Client: The target is Immunity MXAN-0049 protein domain-containing protein, from Pseudomonadota.

Target sequence: MRFYRLIADPDSSHRWFLDSPKTLSGEQVDPRIFTYGFAVEPQPPLVVPVDQDGERIGFNFAAFDMVVTPAAINEKLGSLAGAAIQRFPVLTDSDEAFEILNVCDLVECLDETRCHVTRWTPSDGRPEKIGEYRMVVGLKIDANRAAGHHIFRVAGWSIALIVSEDVKKLFENAGLSGVVYQRVD

Starting minibinder: MYREVFQLWVRLKQLESKRGSSPEIDALIEFIENLMDLVKMGDITEEEYKKLYEEAKEAIEELEEEQ

Backbone model:
């Protein structure tokens, strides 16, 4: 099975940029809770404001890479990988229905033999991070450890959002804009 | 922070598309991609970010002027 990291499309340069979610009363919700790879509690109705106006694209990394994608795509994704995702409907400045997509599957699959990693050390002044990855360059994963997973985050490097080839084809067949696929297996 | 460094990344990818790859462009792409990752993880202070962002921006401008 082939696996791909989702990357914002550099050719979508005039696209909109989405901001942090907030409640209907205007209270800010921390977007990072949707990026750690853990399931979160049910949310109140949320608004995802536009930070910079532009072309509406389907796949969005919003603030801190909180994923915002069309409800229609997430419905199809749920048929393949429903246990790995949570969907939170959001209001946006678009006629299309969008959701925060929380990918709550963490897979221990980083292949340290094929990428360059550095780790936090005591001299870095961040004692809570010692031993964790500080930098991952040229990300590669072990496909055997990822077998049977379709959409997931890399344990230890959760900003790396990975899809199987089946999900990549699902997104491509649906015409999902704003994303490119970097093979990582 | 993220939107700014993303726009630098777009700018550099467009330069790469126009000129083709080079060791200098590849190294700068890696630098900017690592900076984006640090911003996404929340592992960078505003002071560190500003310094690294300005270094990347100056390097891109130098490359653009080497016609």
């Amino acid at each position: 099975m082939r696996f791909y990291r989702l990357i914002a499309d550099p050719d979508s340069s005039h696209r909109w940029f989405l901001d942090s979610p907030k409640t209907l009363s205007g209270e800010q919700v921390d977007p990072r809770i949707f990026t750690y790879g853990f399931a979160v509690e049910p949310q109140p109705p949320l608004v995802v404001p536009v930070d910079q106006d532009g072309e509406r694209i389907g796949f969005n990394f919003a603030a801190f890479d909180m994923v915002v994608t069309p409800a229609a795509i997430n419905e199809k994704l749920g048929s393949l990988a429903g246990a790995a995702i949570q969907r939170f409907p959001v209001l946006t400045d678009s006629d299309e229905a969008f959701e925060i997509l929380n990918v709550c599957d963490l897979v221990e699959c980083l292949d340290e033999t094929r990428c360059h990693v550095t780790r936090w050390t005591p001299s870095d002044g961040r004692p809570e991070k010692i031993g964790e990855y500080r930098m991952v360059v040229g990300l590669k994963i072990d496909a055997n450890r990822a077998a049977g997973h379709h959409i997931f985050r890399v344990a230890g490097w959760s900003i790396a959002l990975i899809v199987s080839e089946d999900v990549k084809k699902l997104f491509e067949n649906a015409g999902l804009s704003g994303v490119v696929y970097q093979r990582v297996d | 922070m993220y939107r700014e460094v993303f726009q630098l990344w777009v700018r550099l990818k467009q330069l790469e598309s126009k000129r083709g790859s080079s060791p200098e462009i590849d190294a700068l792409i890696e630098f900017i991609e690592n900076l984006m990752d640090l911003v996404k993880m929340g592992d960078i202070t505003e002071e560190e970010y500003k310094k690294l962002y300005e270094e990347a921006k100056e390097a891109i401008e130098e490359l653009e002027e080497e016609q």

Consultant: All structures and binding effects here are computed, and would need experiments to confirm them.

Client: What does Q14H do in the binder's first helix?

Consultant: It is predicted to be tolerated. Q14 only grazes target S13, and histidine finds no lasting partner, so little seems to be at stake. The starting design stays.

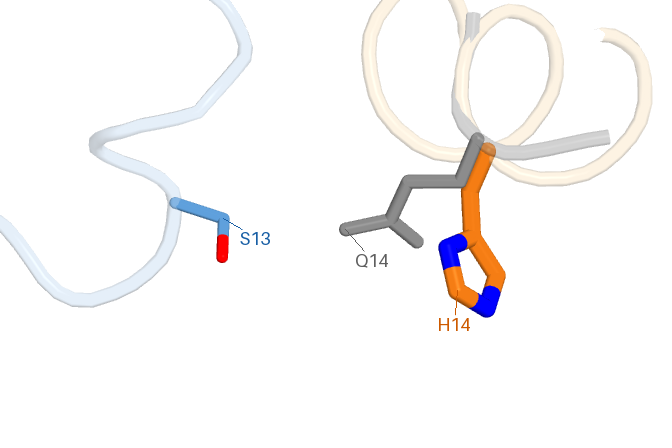
Q14H near target S13, with the old side chain gray, the new one orange and target residues blue. Throughout, dashed lines are the polar contacts of just the one model drawn; the text counts only contacts that most of the models share.

Client: And reversing the neighboring charge with K13E?

Consultant: Predicted binding is about the same. Lysine's contact with target P10 disappears and glutamate makes no stable replacement. The binder also sits differently, which complicates the comparison. The edit is not kept.

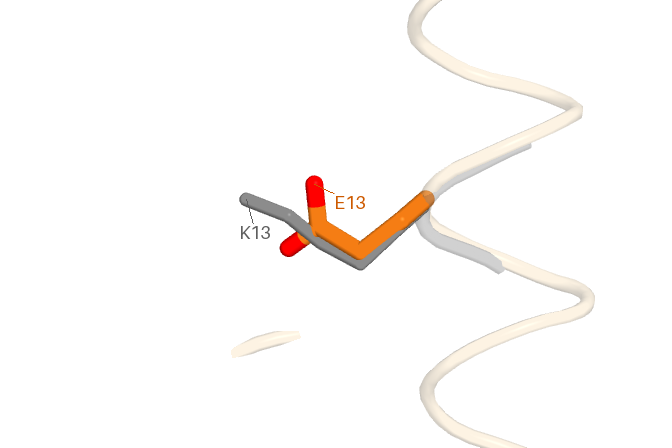
K13E, with the old binder laid onto the new pose and no target residue close enough to draw.

Client: What about Q7F, also in the first helix?

Consultant: Predicted binding is essentially unchanged. Phenylalanine rests against target F17, which glutamine only brushes, but the added aromatic contact brings no evident benefit. Q7 stays.

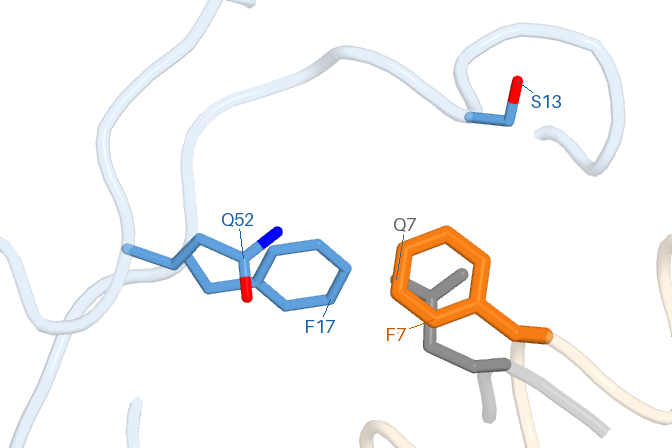
Q7F with target S13, F17 and Q52.

Client: How does F6S fare?

Consultant: This edit is predicted to be damaging. Binder F6 lies against target A8 and F17, and with serine no reliable binding arrangement emerges. A small polar side chain probably cannot replace the ring's nonpolar surface.

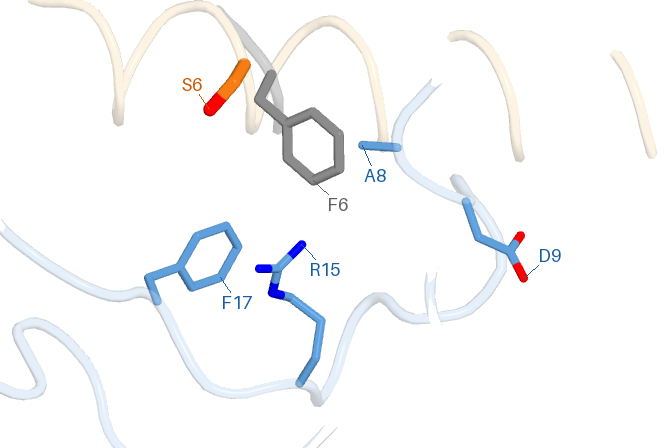
F6S with target A8, D9, R15 and F17.

Client: What happens with Q14L?

Consultant: Predicted binding holds steady. Like histidine, leucine gives up the faint contact with target S13 and finds no steady alternative, suggesting a peripheral position. The starting design remains the best design so far.

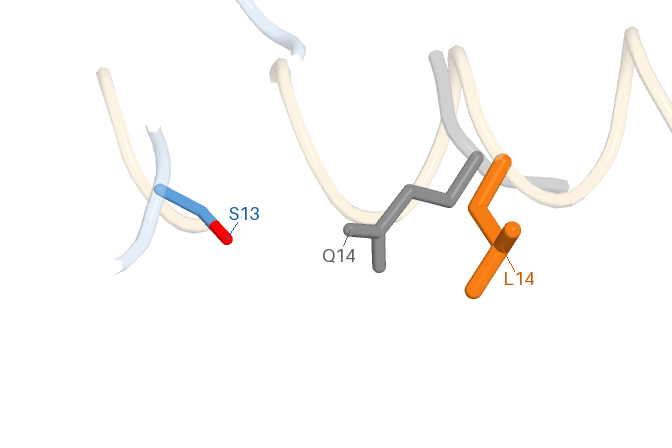
Q14L beside target S13.

Client: And D43N, in the loop after the second helix?

Consultant: Predicted binding is improved. Aspartate touches target W120 and forms a salt bridge with K129. Asparagine keeps the W120 contact and hydrogen bonds to both K129 and the backbone of R134, although binder D37 loses touch with target W157. An amide can donate as well as accept hydrogen bonds, which may suit this spot better than a charge. D43N is carried forward.

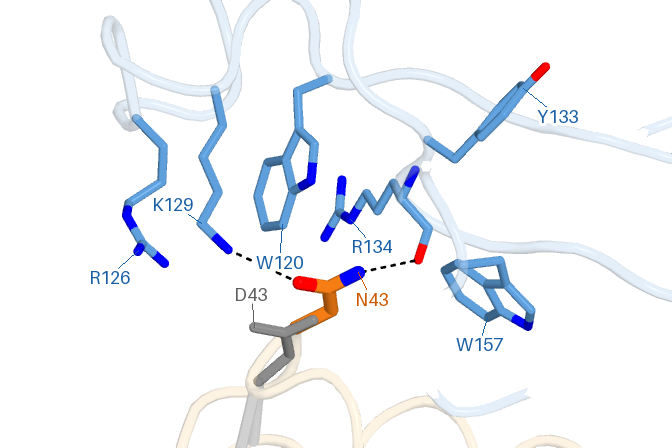
D43N with target W120, R126, K129, Y133, R134 and W157.

Client: What does G42R do in that loop?

Consultant: It is predicted to be tolerated. Glycine skims target R126 and K129, whereas arginine reaches F64 but approaches the positive R32. Added contact and repulsion may cancel, though contacts along the binder's first helix also shift. G42 stays.

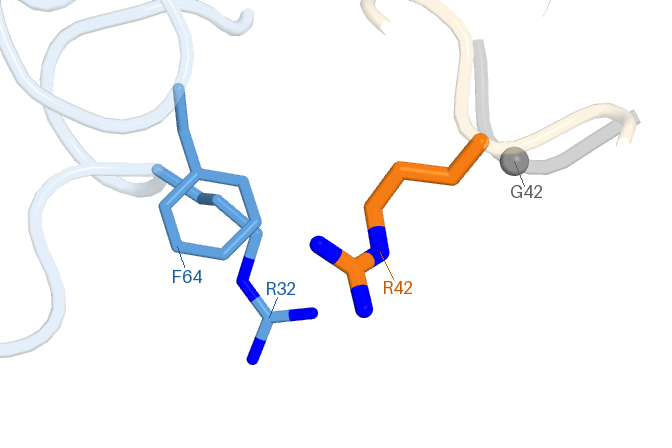
G42R with target R32 and F64.

Client: How about M41Q, at the end of the second helix?

Consultant: Predicted binding is reduced. Both side chains lie against target W157 and I159, so the partners alone don't explain it. Those nonpolar residues probably favor methionine over an amide that is costly to strip of water.

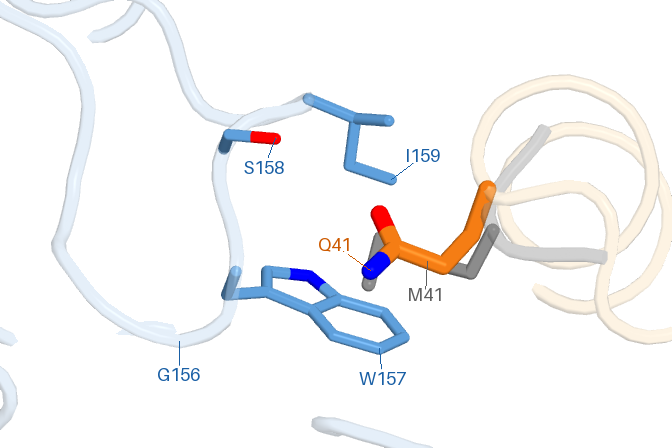
M41Q with target G156, W157, S158 and I159.

Client: And Y2F, at the start of the first helix?

Consultant: There is no real change in predicted binding. Tyrosine contacts target A63 and F64 and hydrogen bonds to D65. Phenylalanine lacks that bond and only brushes the other two, so the hydroxyl appears dispensable here. The best design so far still carries D43N alone.

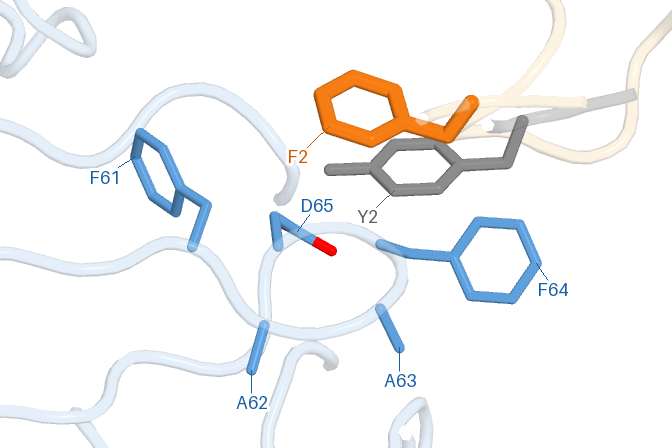
Y2F with target F61, A62, A63, F64 and D65.

Client: What comes of K40L, in the second helix?

Consultant: It is predicted to be strongly advantageous. Lysine touches target I159 and forms a salt bridge with D65, but sits near the like-charged R5. Leucine nestles against F61, F64 and I159, while its backbone hydrogen bonds to that of D65. Filling this hydrophobic patch and removing the repulsion probably outweigh the lost salt bridge. The first helix adjusts too, with binder Y2 meeting target F17 and binder F6 reaching R15. K40L joins D43N in the best design so far.

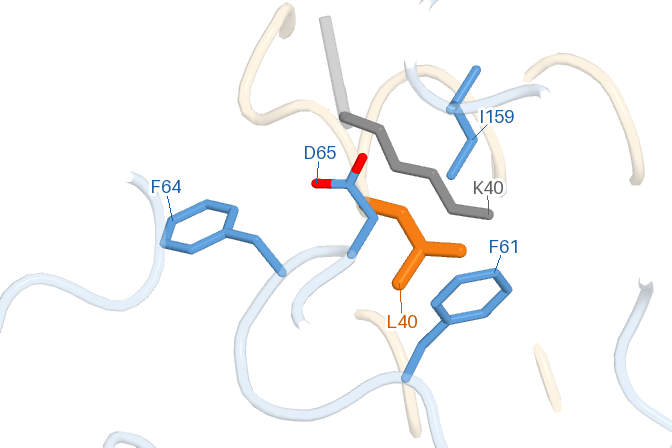
K40L with target F61, F64, D65 and I159.

Client: What about N34F, earlier in that helix?

Consultant: Predicted binding is much the same. Asparagine touches target M135, and phenylalanine adds V137 and W157. However, binder L38 loses its M135 contact, so the ring may just redistribute the packing. N34 stays.

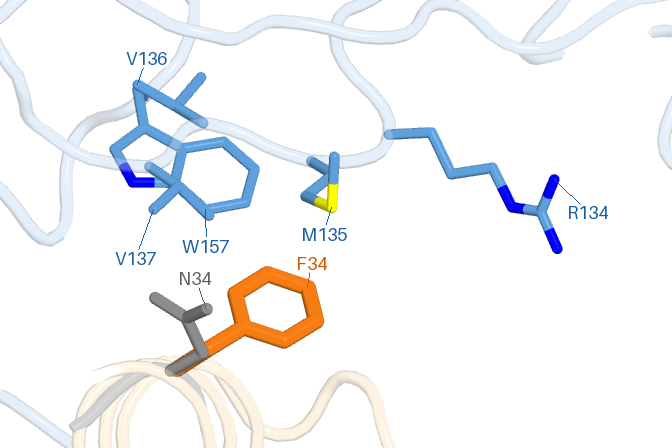
N34F with target R134, M135, V136, V137 and W157.

Client: How does F6L compare?

Consultant: It reduces predicted binding. Leucine still reaches target A8 and F17 but not R15, and binder L40 loses its F61 contact and its backbone bond to D65. The broad ring may help seat both helices.

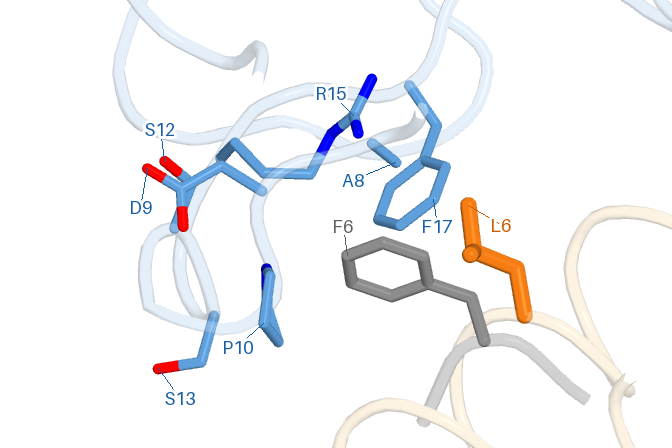
F6L with target A8, D9, P10, S12, S13, R15 and F17.

Client: And Y2W?

Consultant: That is predicted to be severely damaging. Tyrosine now rests on target F17, while tryptophan merely grazes F61. Binder R3 also loses its packing against target Q52, and binder F6 against R15. Since phenylalanine is tolerated in the earlier design, the larger double ring may be the difficulty.

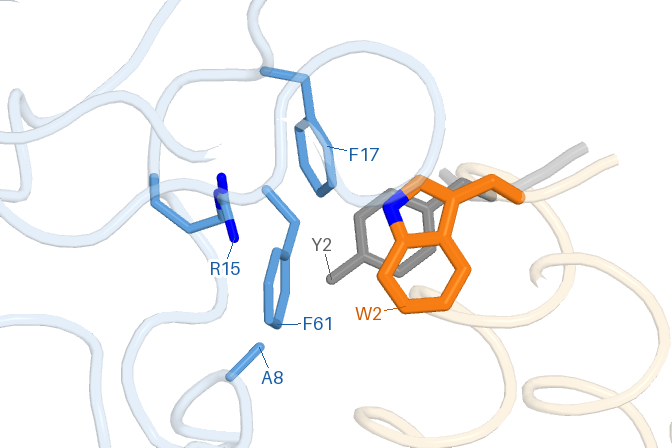
Y2W with target A8, R15, F17 and F61.

Client: What does L38I do in the second helix?

Consultant: Predicted binding falls sharply. Both isomers touch target M135, so the local contacts don't explain the drop. Binder Y2, R3 and F6 lose contacts with target F17, Q52 and R15, respectively. Isoleucine's branch beside the backbone may disturb how the helices sit.

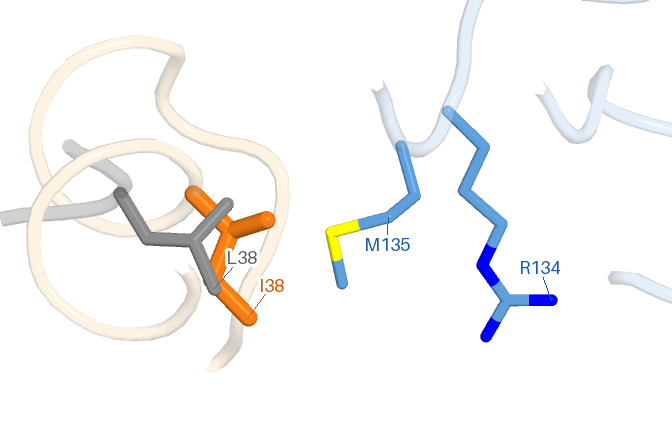
L38I with target R134 and M135.

Client: And next door, D37I?

Consultant: It is predicted to be highly damaging. Aspartate forms a salt bridge with target R5 and touches I159. Isoleucine exchanges these for M135 and W157, and that nonpolar contact apparently cannot make up for leaving R5 without its partner.

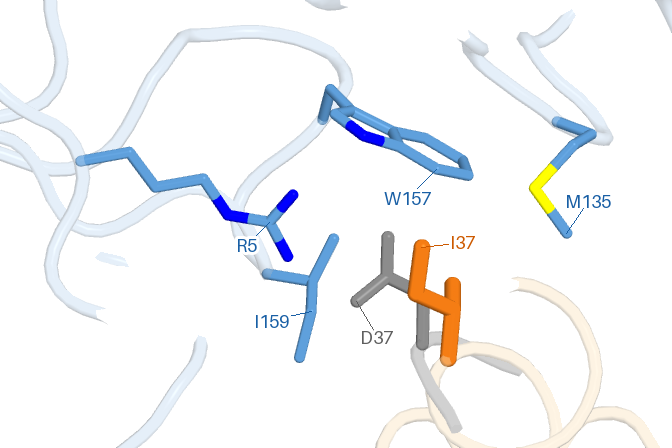
D37I with target R5, M135, W157 and I159.

Client: What happens with L38F?

Consultant: Predicted binding is reduced. Phenylalanine keeps target M135 and adds R134, yet the first helix loses the same contacts as with L38I. Together, the two trials suggest that leucine's particular shape matters for seating the binder.

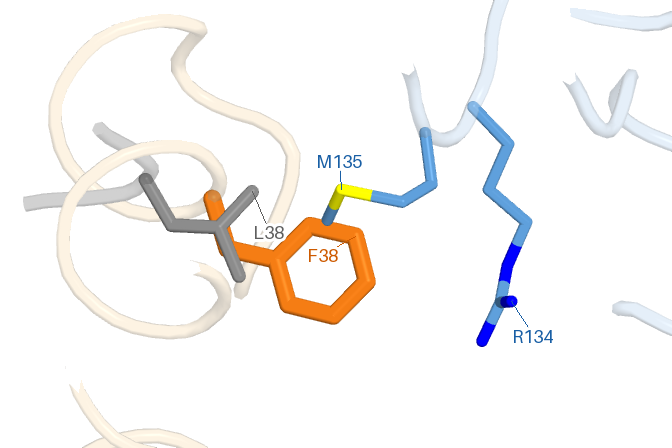
L38F with target R134 and M135.

Client: How does F6V fare?

Consultant: Predicted binding is greatly reduced. Of phenylalanine's target partners, A8, R15 and F17, valine retains only F17, and binder L40 loses target F61. As with serine and leucine, the likely cause is the loss of the ring's broad surface.

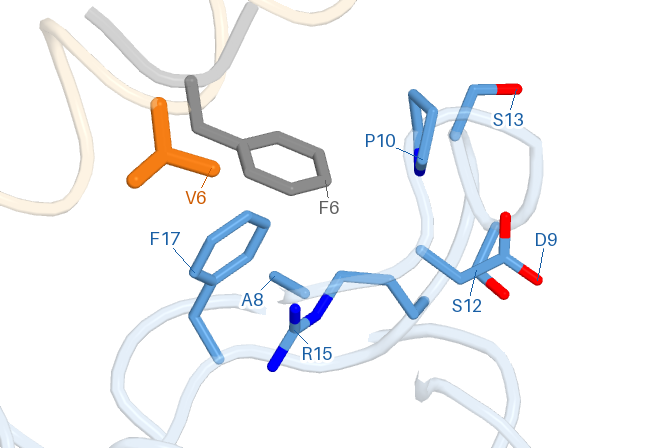
F6V with target A8, D9, P10, S12, S13, R15 and F17.

Client: Which design is best overall?

Consultant: K40L/D43N, which is predicted to bind far better than the start and has a confidently modelled interface.

Final sequence: MYREVFQLWVRLKQLESKRGSSPEIDALIEFIENLMDLVLMGNITEEEYKKLYEEAKEAIEELEEEQ

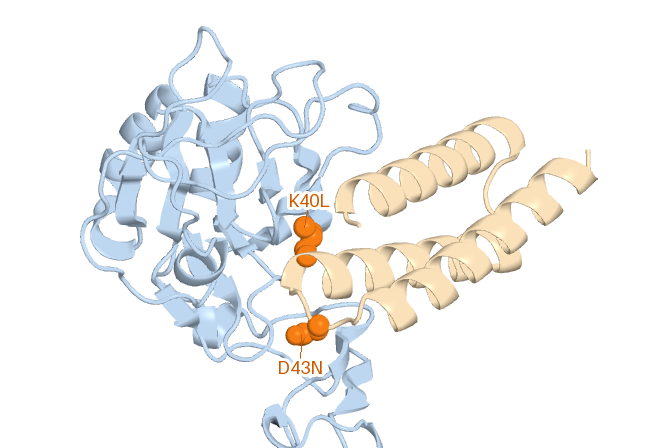
The final complex, with the target pale blue, the binder pale orange and the side chains that differ from the start as orange spheres.

Client: So what does this target want from a binder?

Consultant: The predictions favor two helices with well-fitted hydrophobic side chains. On the first, binder F6 covers target A8, R15 and F17, with Y2 also against F17. On the second, they favor L38 against target M135, L40 against F61, F64 and I159, and M41 against W157 and I159.

Among polar residues, they favor binder D37 paired with target R5, and asparagine over aspartate at binder position 43, although its loop contacts are not evident in the final model. Binder R3 forms a salt bridge with target D51, but no trial edits it.

The predictions argue against smaller side chains at binder position 6, tryptophan at 2, isoleucine at 37, isoleucine or phenylalanine at 38, lysine at 40 and glutamine at 41. Positions 7, 13, 14, 34 and 42 accept the edits tried without predicted gain, so extra contact alone is not enough.